The target is an IPExxxVDY family protein from Flavobacteriaceae: MRTFKLDFDDFLDDDFELLAIHTTLESYHLAYFMNLTFDIQFKKSELIQDFDFYEFNDEKNKSLWNLVANKGVQEQADTLEEQSTLFFEAKSNRVYLLPEYKKVDYLVKIEHNTYNTQNLISKMNTIPQIITTFVIDVPTLKSKNNLIFY

The starting binder is a nanobody (VHH): QVQLVESGGGLVQAGGSLRLSCAASESTLFLNKMGWFRQAPGPEREFVATIKWRIAVAYYRNSVKGRFTISRDNAKNTVYLQMNNMKPEDTAVYYCAALYVRFGANQELNLYWGQGTQVTVSS

Structure prediction before any mutation:
Amino acid sequence: MRTFKLDFDDFLDDDFELLAIHTTLESYHLAYFMNLTFDIQFKKSELIQDFDFYEFNDEKNKSLWNLVANKGVQEQADTLEEQSTLFFEAKSNRVYLLPEYKKVDYLVKIEHNTYNTQNLISKMNTIPQIITTFVIDVPTLKSKNNLIFY
Amino acid sequence: QVQLVESGGGLVQAGGSLRLSCAASESTLFLNKMGWFRQAPGPEREFVATIKWRIAVAYYRNSVKGRFTISRDNAKNTVYLQMNNMKPEDTAVYYCAALYVRFGANQELNLYWGQGTQVTVSS
């Protein structure tokens, strides 16, 4: 009898905290306020276009922070290939990083988190225009593999 | 396709040391993690160690903690497994694995495996 419980699943299991954020802030503003609040340096990724995506690599603590918009856009390749003799209208599909949490505006993923979770939430709540911040229980997510970044 | 080339296997006396290397044929730009698995006689391949590439954080199977160390050299696209105080139960074929991820609306997860290298620990 052969049991491959998932060399691949073992390989995918990361240790991280995941925060959900509901806010009226634009992504660049939220990143800015988080940089001030946590003394970090989120930088927008130039490699990722489908979602607003920020990263801070805390080399001192071997911690990786990502701020990502839950809503993104996927450009349709067929609609962008060529112009015909007719008007061509670009189409974009709305996509969600976590579809089971469609009302969440932003997600913060912290690998090797050095903060106490309650302190993390308390500090987030000091940022103006944050409506709610809560922890997502990652083992219960159906879409957890969407959180595997580069 | 990414190719993984393992080296460093062989025969060692119990209590001895070996160092495995695995070089990836492509850039580490989208490399999420690399790691080592091993397979003794039988069908089951077991996790040994992994390193998250961007932050160099290592995770180990409990039975190898304190004896094995995983590390990486980003310039050489290479992961290493330093195996110290080796025991006969460490005898296995050791496989390198690499997970490449292109994040986006059309996420791609690609897992690559090396050919394996035999490690034998004699009593």
């Amino acid at each position: 009898m052969r049991t491959f419980k998932l060399d691949f699943d073992d390989f995918l299991d990361d240790d991280f905290e995941l925060l959900a954020i509901h806010t009226t802030l634009e992504s660049y503003h939220l990143a800015y306020f988080m940089n001030l609040t946590f003394d970090i340096q989120f930088k927008k990724s130039e490699l990722i276009q489908d979602f607003d995506f920020y990263e801070f690599n805390d080399e001192k603590n071997k911690s990786l922070w990502n701020l990502v918009a839950n809503k993104g856009v996927q450009e349709q390749a067929d609609t962008l290939e060529e112009q015909s003799t007719l008007f061509f209208e670009a189409k974009s599909n709305r996509v969600y990083l976590l579809p089971e949490y469609k009302k969440v505006d932003y997600l913060v993923k912290i690998e090797h988190n050095t903060y106490n979770t309650q302190n993390l939430i308390s500090k987030m709540n000091t940022i103006p225009q944050i409506i709610t911040t809560f922890v997502i229980d990652v083992p219960t997510l159906k879409s957890k593999n969407n959180l595997i970044f580069y | 396709q990414v190719q993984l080339v393992e080296s460093g296997g062989g025969l060692v006396q119990a209590g001895g040391s070996l160092r495995l290397s695995c070089a990836a044929s492509e850039s580490t730009l989208f490399l999420n993690k690399m790691g080592w698995f091993r397979q003794a006689p039988g069908p089951e391949r077991e996790f040994v160690a992994t390193i998250k590439w961007r932050i160099a954080v290592a995770y180990y199977r409990n039975s190898v903690k304190g004896r094995f160390t995983i590390s990486r050299d980003n310039a050489k696209n290479t992961v290493y497994l330093q195996m110290n105080n080796m025991k006969p139960e460490d005898t296995a074929v050791y496989y390198c694995a690499a997970l490449y991820v292109r994040f986006g609306a059309n996420q791609e997860l690609n897992l690559y495996w090396g050919q394996g290298t035999q490690v034998t620990v004699s009593s």

Residues are numbered sequentially along each chain, not by an antibody scheme. The site includes the target's helical residues F8 and F11, a strand surface bearing E55, L64 and E111, and the C-terminal residues I148, F149 and Y150. Nanobody framework and loop residues surround target F11, CDR2 meets the strands, and CDR3 places F103 in a hydrophobic cluster. All structures and binding effects described here come from computation, and none has been measured.

## Candidate 1: V57A and V101M

Binder V57 rests against target K62 and H112, and V101 against target I148 and F149. With both mutated, the modelled interface deteriorates sharply. A57 only grazes target H112, while M101 keeps valine's partners but binder L109 loses target I148. Reduced CDR2 packing or crowding in CDR3 could be responsible. The starting binder remains the parent sequence, the best design so far.

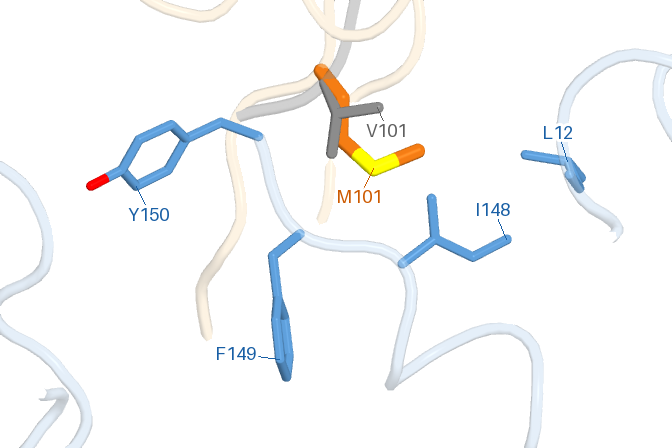
V101M is shown with target L12, I148, F149 and Y150, with the old side chain in gray, the new in orange and target residues in blue. Only one of the repeated predictions is pictured each time, with dashes for its possible hydrogen bonds; the text follows the consensus of the predictions, so the two can differ.

## Candidate 2: K33R, K52R and R54Y

Binder K33 contacts target F11 and D14. In CDR2, K52 pairs with target E111 near the target's like-charged K109, and R54 pairs with target E55 and touches Y150. Predicted affinity is higher, and this candidate becomes the parent sequence.

R33 adds target L12. R52 keeps its salt bridge, avoids the repulsion and hydrogen-bonds to the target's Y150 backbone. Y54 trades its salt bridge for a hydrogen bond and lies against target E55, N57, L64 and Y150. Tyrosine plausibly suits this mixed polar and nonpolar surface, though the three contributions cannot be separated.

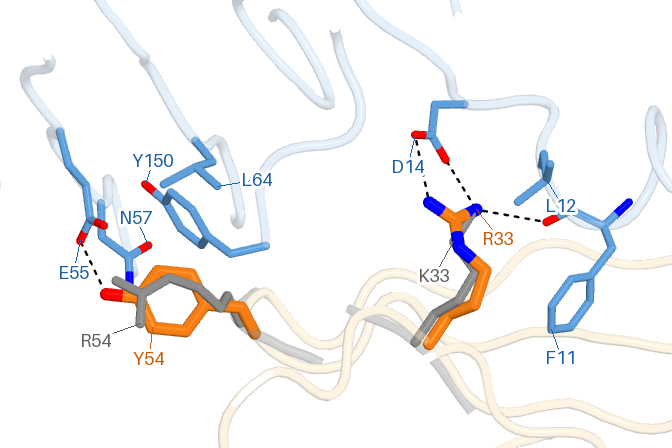
R54Y and K33R appear with target F11, L12, D14, E55, N57, L64 and Y150.

## Candidate 3: N32G and L109Y

Binder N32 hydrogen-bonds to the backbone of target Y150, and L109 in CDR3 touches target I148. The mutations are expected to reduce affinity greatly. G32 hardly reaches the target, Y109 finds no stable partner, and binder R33 loses its salt bridge. Glycine probably offers too little surface, while tyrosine may fit leucine's space poorly.

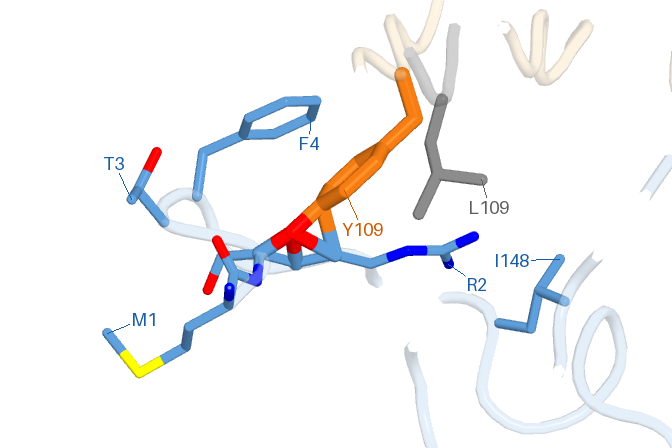
L109Y is drawn with target M1, R2, T3, F4 and I148.

## Candidate 4: R33N and A105V

In CDR1, R33 contacts target F11 and L12 and forms a salt bridge with D14. In CDR3, A105 meets target D50, Q74 and V95. The modelled interface improves, and both mutations enter the parent sequence.

N33 retains the packing but gives up the salt bridge and a hydrogen bond to the target backbone. V105 keeps alanine's contacts and may fill the space better. Binder Y59 also gains a hydrogen bond to target D15, and binder L99 reaches target L12, so some benefit may be indirect.

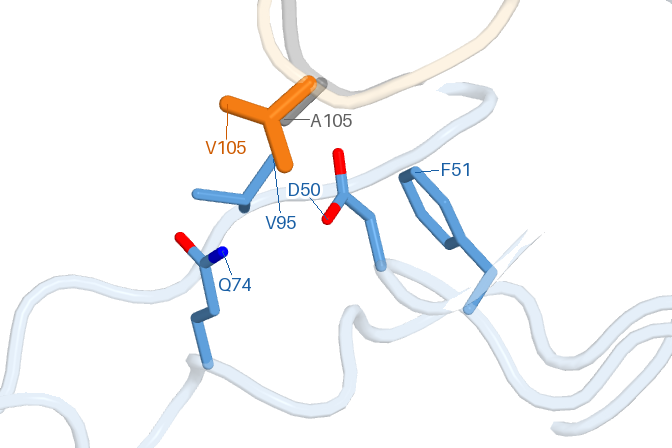
A105V is shown beside target D50, F51, Q74 and V95.

## Candidate 5: Y54Q and V105M

Binder Y54 covers target E55, N57, L64 and Y150, while V105 sits against target D50, Q74 and V95. Predicted affinity is lower than for the parent sequence. Q54 still hydrogen-bonds to target E55 but packs less broadly, and M105 gains no new partners. Loss of the aromatic ring is a plausible cause, although methionine may contribute.

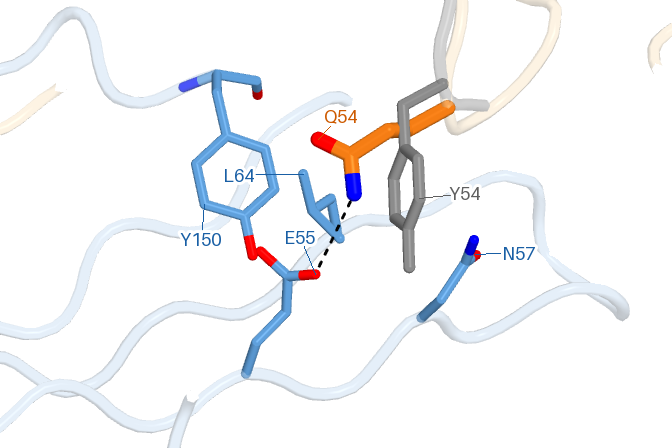
Y54Q appears with target E55, N57, L64 and Y150.

## Candidate 6: R52K and L109F

Binder R52 links target E111 and the Y150 backbone, and L109 touches target F8 and I148. Here the modelled interface deteriorates markedly. K52 pairs with target D13 and E111 but loses the backbone hydrogen bond. F109 adds target L6 and N145, while binder A97 and W113 lose target F11 and L6, respectively. The new contacts apparently fail to offset those lost.

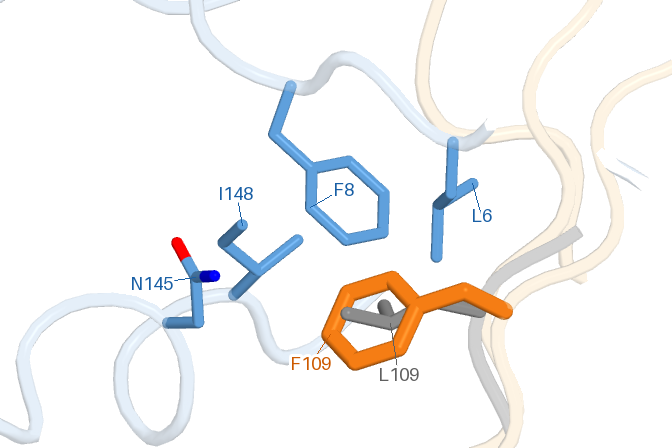
L109F is drawn among target L6, F8, N145 and I148.

## Candidate 7: M34E and Q107T

Binder M34 only brushes target F11, whereas Q107 hydrogen-bonds to the backbone of target N145 and I148. Predicted affinity is much lower, and the nanobody cannot be placed reliably. Position 34 usually faces a nanobody's core, where a charge would be costly, and threonine may be too short to replace glutamine's bonds.

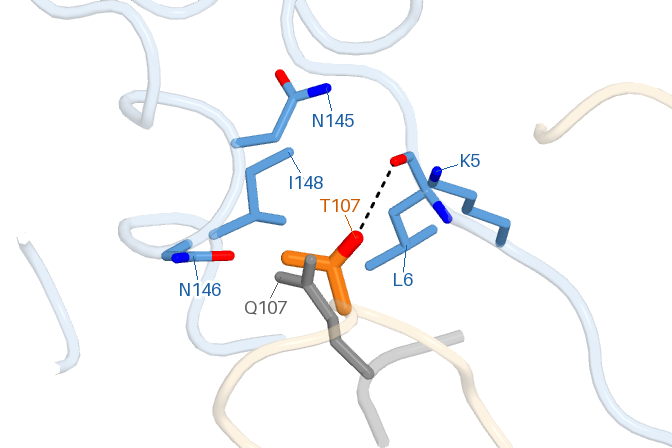
Q107T is shown with target K5, L6, N145, N146 and I148.

## Candidate 8: R52Q, L99M and G104R

Binder R52 pairs with target E111, L99 nestles among target F8, F11 and L12, and G104 skims target D50 and F51. Together the mutations are expected to reduce affinity severely. No dependable binding arrangement emerges, so contacts cannot explain the result. Losing the salt bridge or glycine's flexibility may matter.

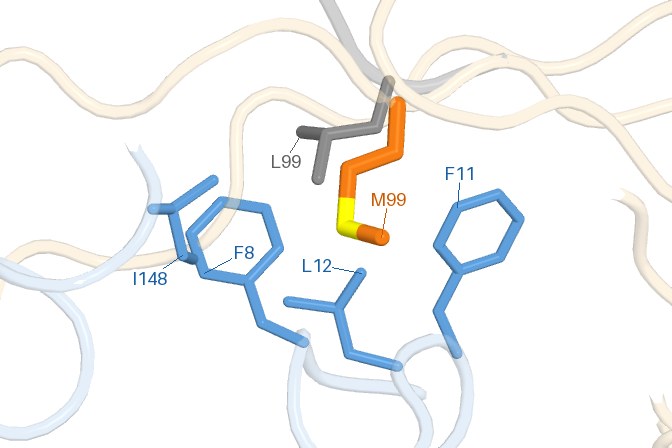
L99M is overlaid on the parent's pose with target F8, F11, L12 and I148.

## Candidate 9: N32D, Y54G and L99V

Binder N32 and Y54 both touch target Y150, and L99 contacts target F8, F11 and L12. The modelled interface deteriorates greatly. The nanobody docks differently, with D32 against target L47 and neither G54 nor V99 in lasting contact. Shrinking side chains on two separate patches probably removes support for the original orientation.

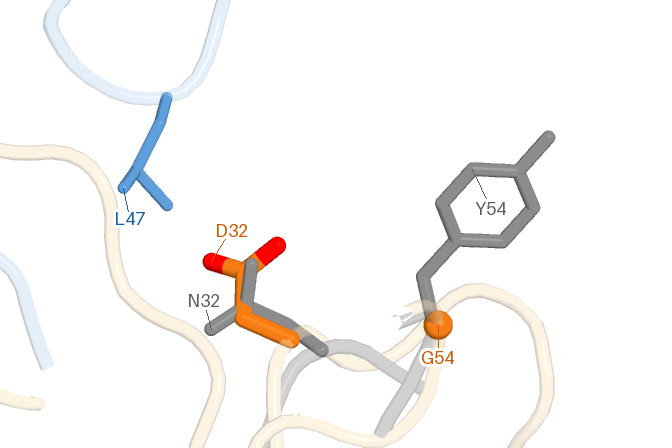
Y54G and N32D appear with target L47, with the parent superimposed on the new pose.

## Candidate 10: Y54L and F103Y

Binder Y54 hydrogen-bonds to target E55, and F103 sits among target I48, F51, F53, L97 and F149. For this pair, predicted affinity is far lower. L54 keeps only target L64 and Y150. Y103 bonds to the target's N146 backbone but leaves F51, F53 and L97, and binder V105 loses target D50. The hydroxyl may be unwelcome in the hydrophobic cluster, displacing the loop.

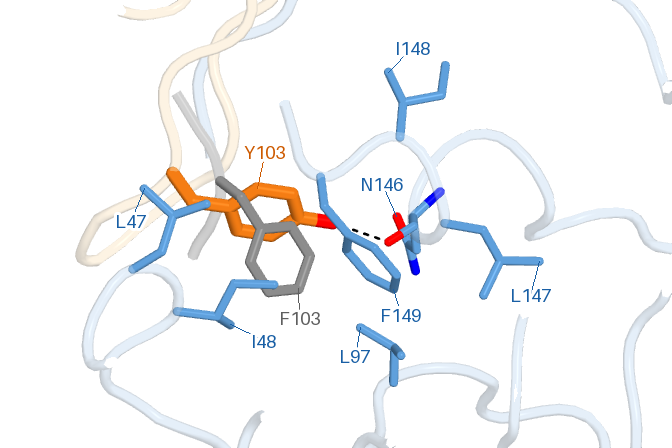
F103Y is drawn with target residues including I48, L97, N146 and F149.

## Candidate 11: N32R, L99I and V101L

Binder N32 contacts target Y150, L99 the target's F8, F11 and L12, and V101 target I148. This combination is expected to reduce affinity substantially. The nanobody shifts, and R32 forms a salt bridge with target E55. Binder R52 and Y54 each lose a hydrogen bond, I99 retains only target F11, and L101 adds target Y150. The new arginine may compete with binder Y54 for the same glutamate.

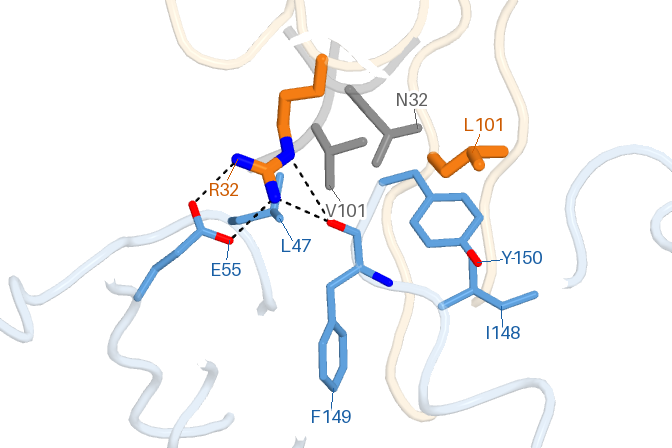
N32R and V101L are shown with target L47, E55, I148, F149 and Y150, with the parent superimposed on the new pose.

## Candidate 12: L99F and L109M

Both CDR3 leucines touch target F8, with L99 also meeting target F11 and L12, and L109 target I148. Predicted affinity is much lower, and the geometry of the complex is uncertain. Since both replacements are hydrophobic, side-chain shape probably matters here.

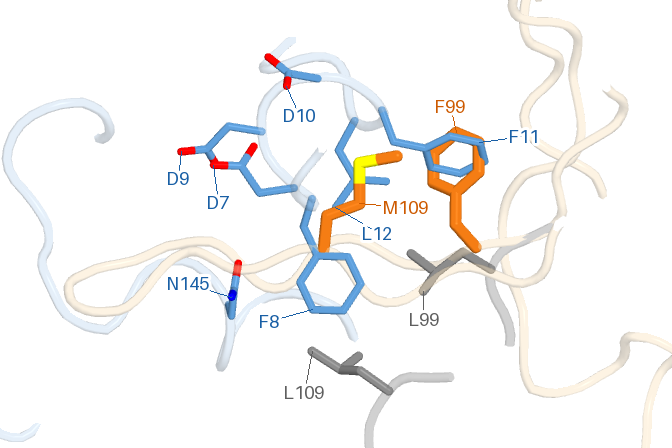
L109M and L99F are overlaid on the parent's pose with target D7 through L12 and N145.

## Candidate 13: R52K and G104N

Binder R52 engages target E111 and Y150, while G104 lightly contacts target D50 and F51. The modelled interface deteriorates strongly. K52 keeps the salt bridge but lies near target K109 and, as in candidate 6, lacks the backbone hydrogen bond. N104 has no persistent partner, and binder F103 loses target F53. Arginine's broader hydrogen bonding and glycine's backbone freedom may both be important.

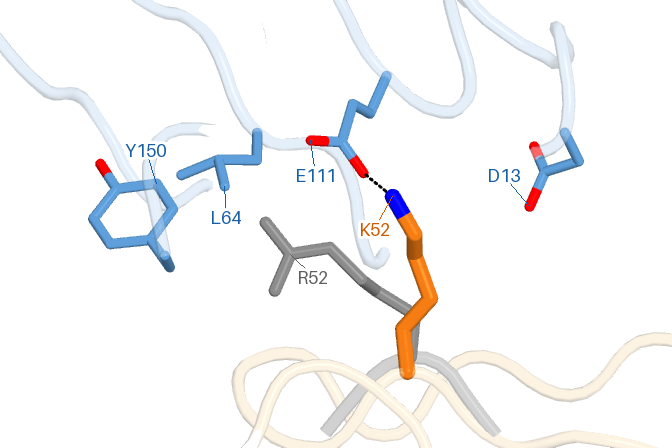
R52K appears with target D13, L64, E111 and Y150.

## Candidate 14: R52H, F103L and L109F

Binder R52 pairs with target E111, F103 occupies the hydrophobic cluster, and L109 bridges target F8 and I148. These mutations are expected to reduce affinity greatly. The modelled complex is too uncertain to assign contacts. A shorter, mostly neutral histidine probably weakens the charge pairing, and leucine may underfill the cluster.

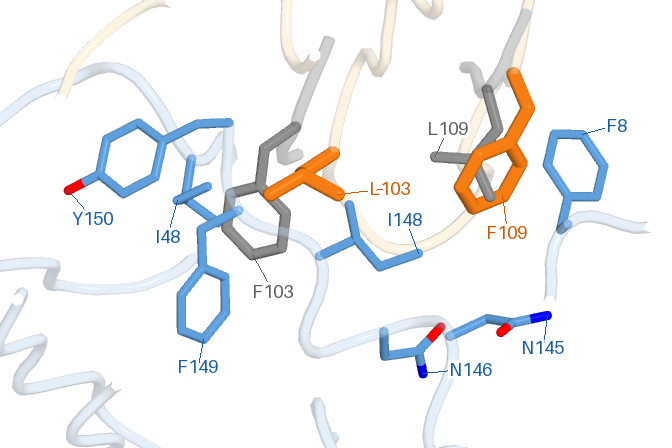
F103L and L109F are drawn with target residues including F8, I48, I148 and F149.

## Candidate 15: R52L and L109W

Binder R52 makes polar contacts with target E111 and Y150, and L109 nonpolar ones with target F8 and I148. Predicted affinity is far lower, with no trustworthy placement on the target. Leucine cannot reproduce arginine's bonds, and tryptophan may be too bulky.

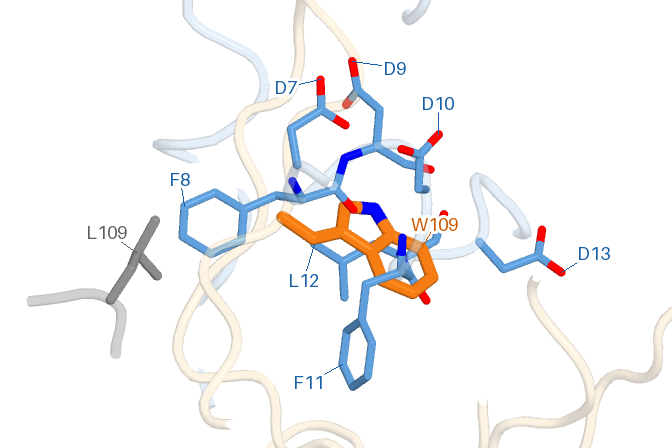
L109W is overlaid on the parent's pose with target D7 through D13.

## Candidate 16: G35S and Y54S

Binder G35 lies at the edge of target F11, and Y54 spans target E55, N57, L64 and Y150. With two serines, the modelled interface deteriorates severely. The nanobody adopts another orientation, in which neither serine holds a contact. The parallel with candidate 9 suggests that a large residue at position 54 helps fix the pose, although neither candidate isolates it.

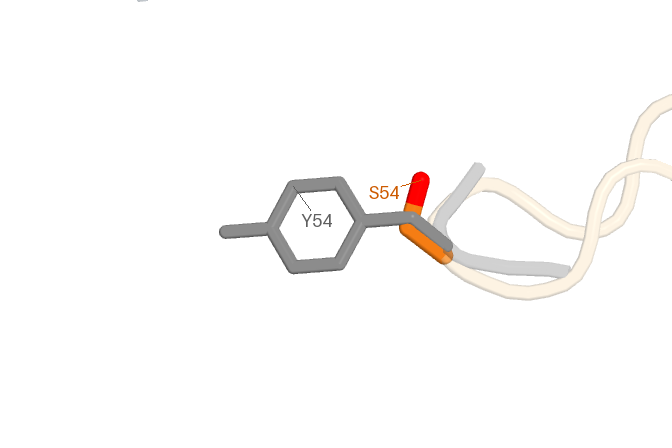
Y54S is shown with the parent superimposed on the new pose and no target residue near enough to draw.

## Candidate 17: A97W and L111W

A97 and L111, near the two ends of CDR3, both touch target F11. The tryptophans are expected to reduce affinity sharply. W97 contacts target L6 and F11, and W111 moves to target F8, while binder N33 and L99 lose target F11. The large rings probably crowd an already well-fitted pocket.

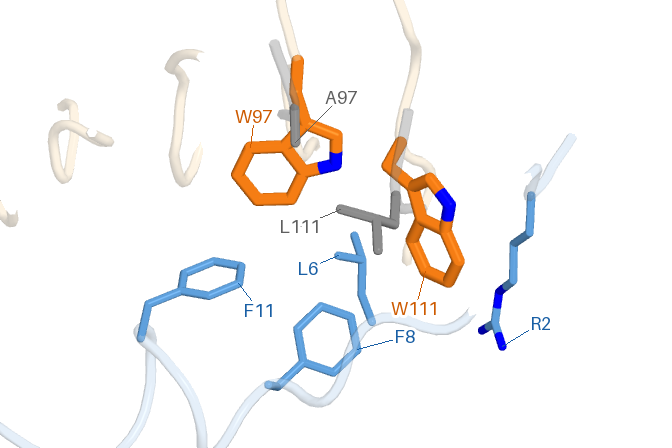
L111W and A97W appear with target R2, L6, F8 and F11.

## Final design and target preferences

Candidate 4 is the best design overall. It differs from the start by K33N, K52R, R54Y and A105V, with higher predicted affinity and a confidently modelled interface.

Its sequence is: QVQLVESGGGLVQAGGSLRLSCAASESTLFLNNMGWFRQAPGPEREFVATIRWYIAVAYYRNSVKGRFTISRDNAKNTVYLQMNNMKPEDTAVYYCAALYVRFGVNQELNLYWGQGTQVTVSS

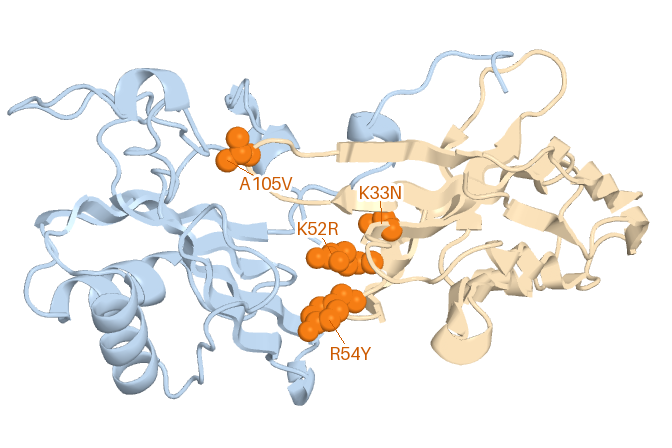
The final complex shows the target in pale blue, the binder in pale orange and the side chains that differ from the start as orange spheres.

The predictions favor a binder that fits two hydrophobic regions closely. Binder N33, F37, T50, A97, L99 and L111 enclose target F11, while binder F103 supplies a nonpolar ring to the cluster around target F51, F53 and F149. Leucine at binder position 109 links target F8 and I148. In CDR2, the preferred residues are arginine at 52, for target E111 and the Y150 backbone, and tyrosine at 54, for the mixed surface around target E55. Binder N32 and Q107 add hydrogen bonds to the target backbone, and glycine at 104 with valine at 105 appears to suit the CDR3 loop.

The predictions disfavor small residues at binder position 54, replacement of R52 or F103, larger residues at 109, and added bulk around target F11. An extra salt bridge does not ensure higher predicted affinity. Because every candidate combines mutations, these preferences for individual positions remain inferences.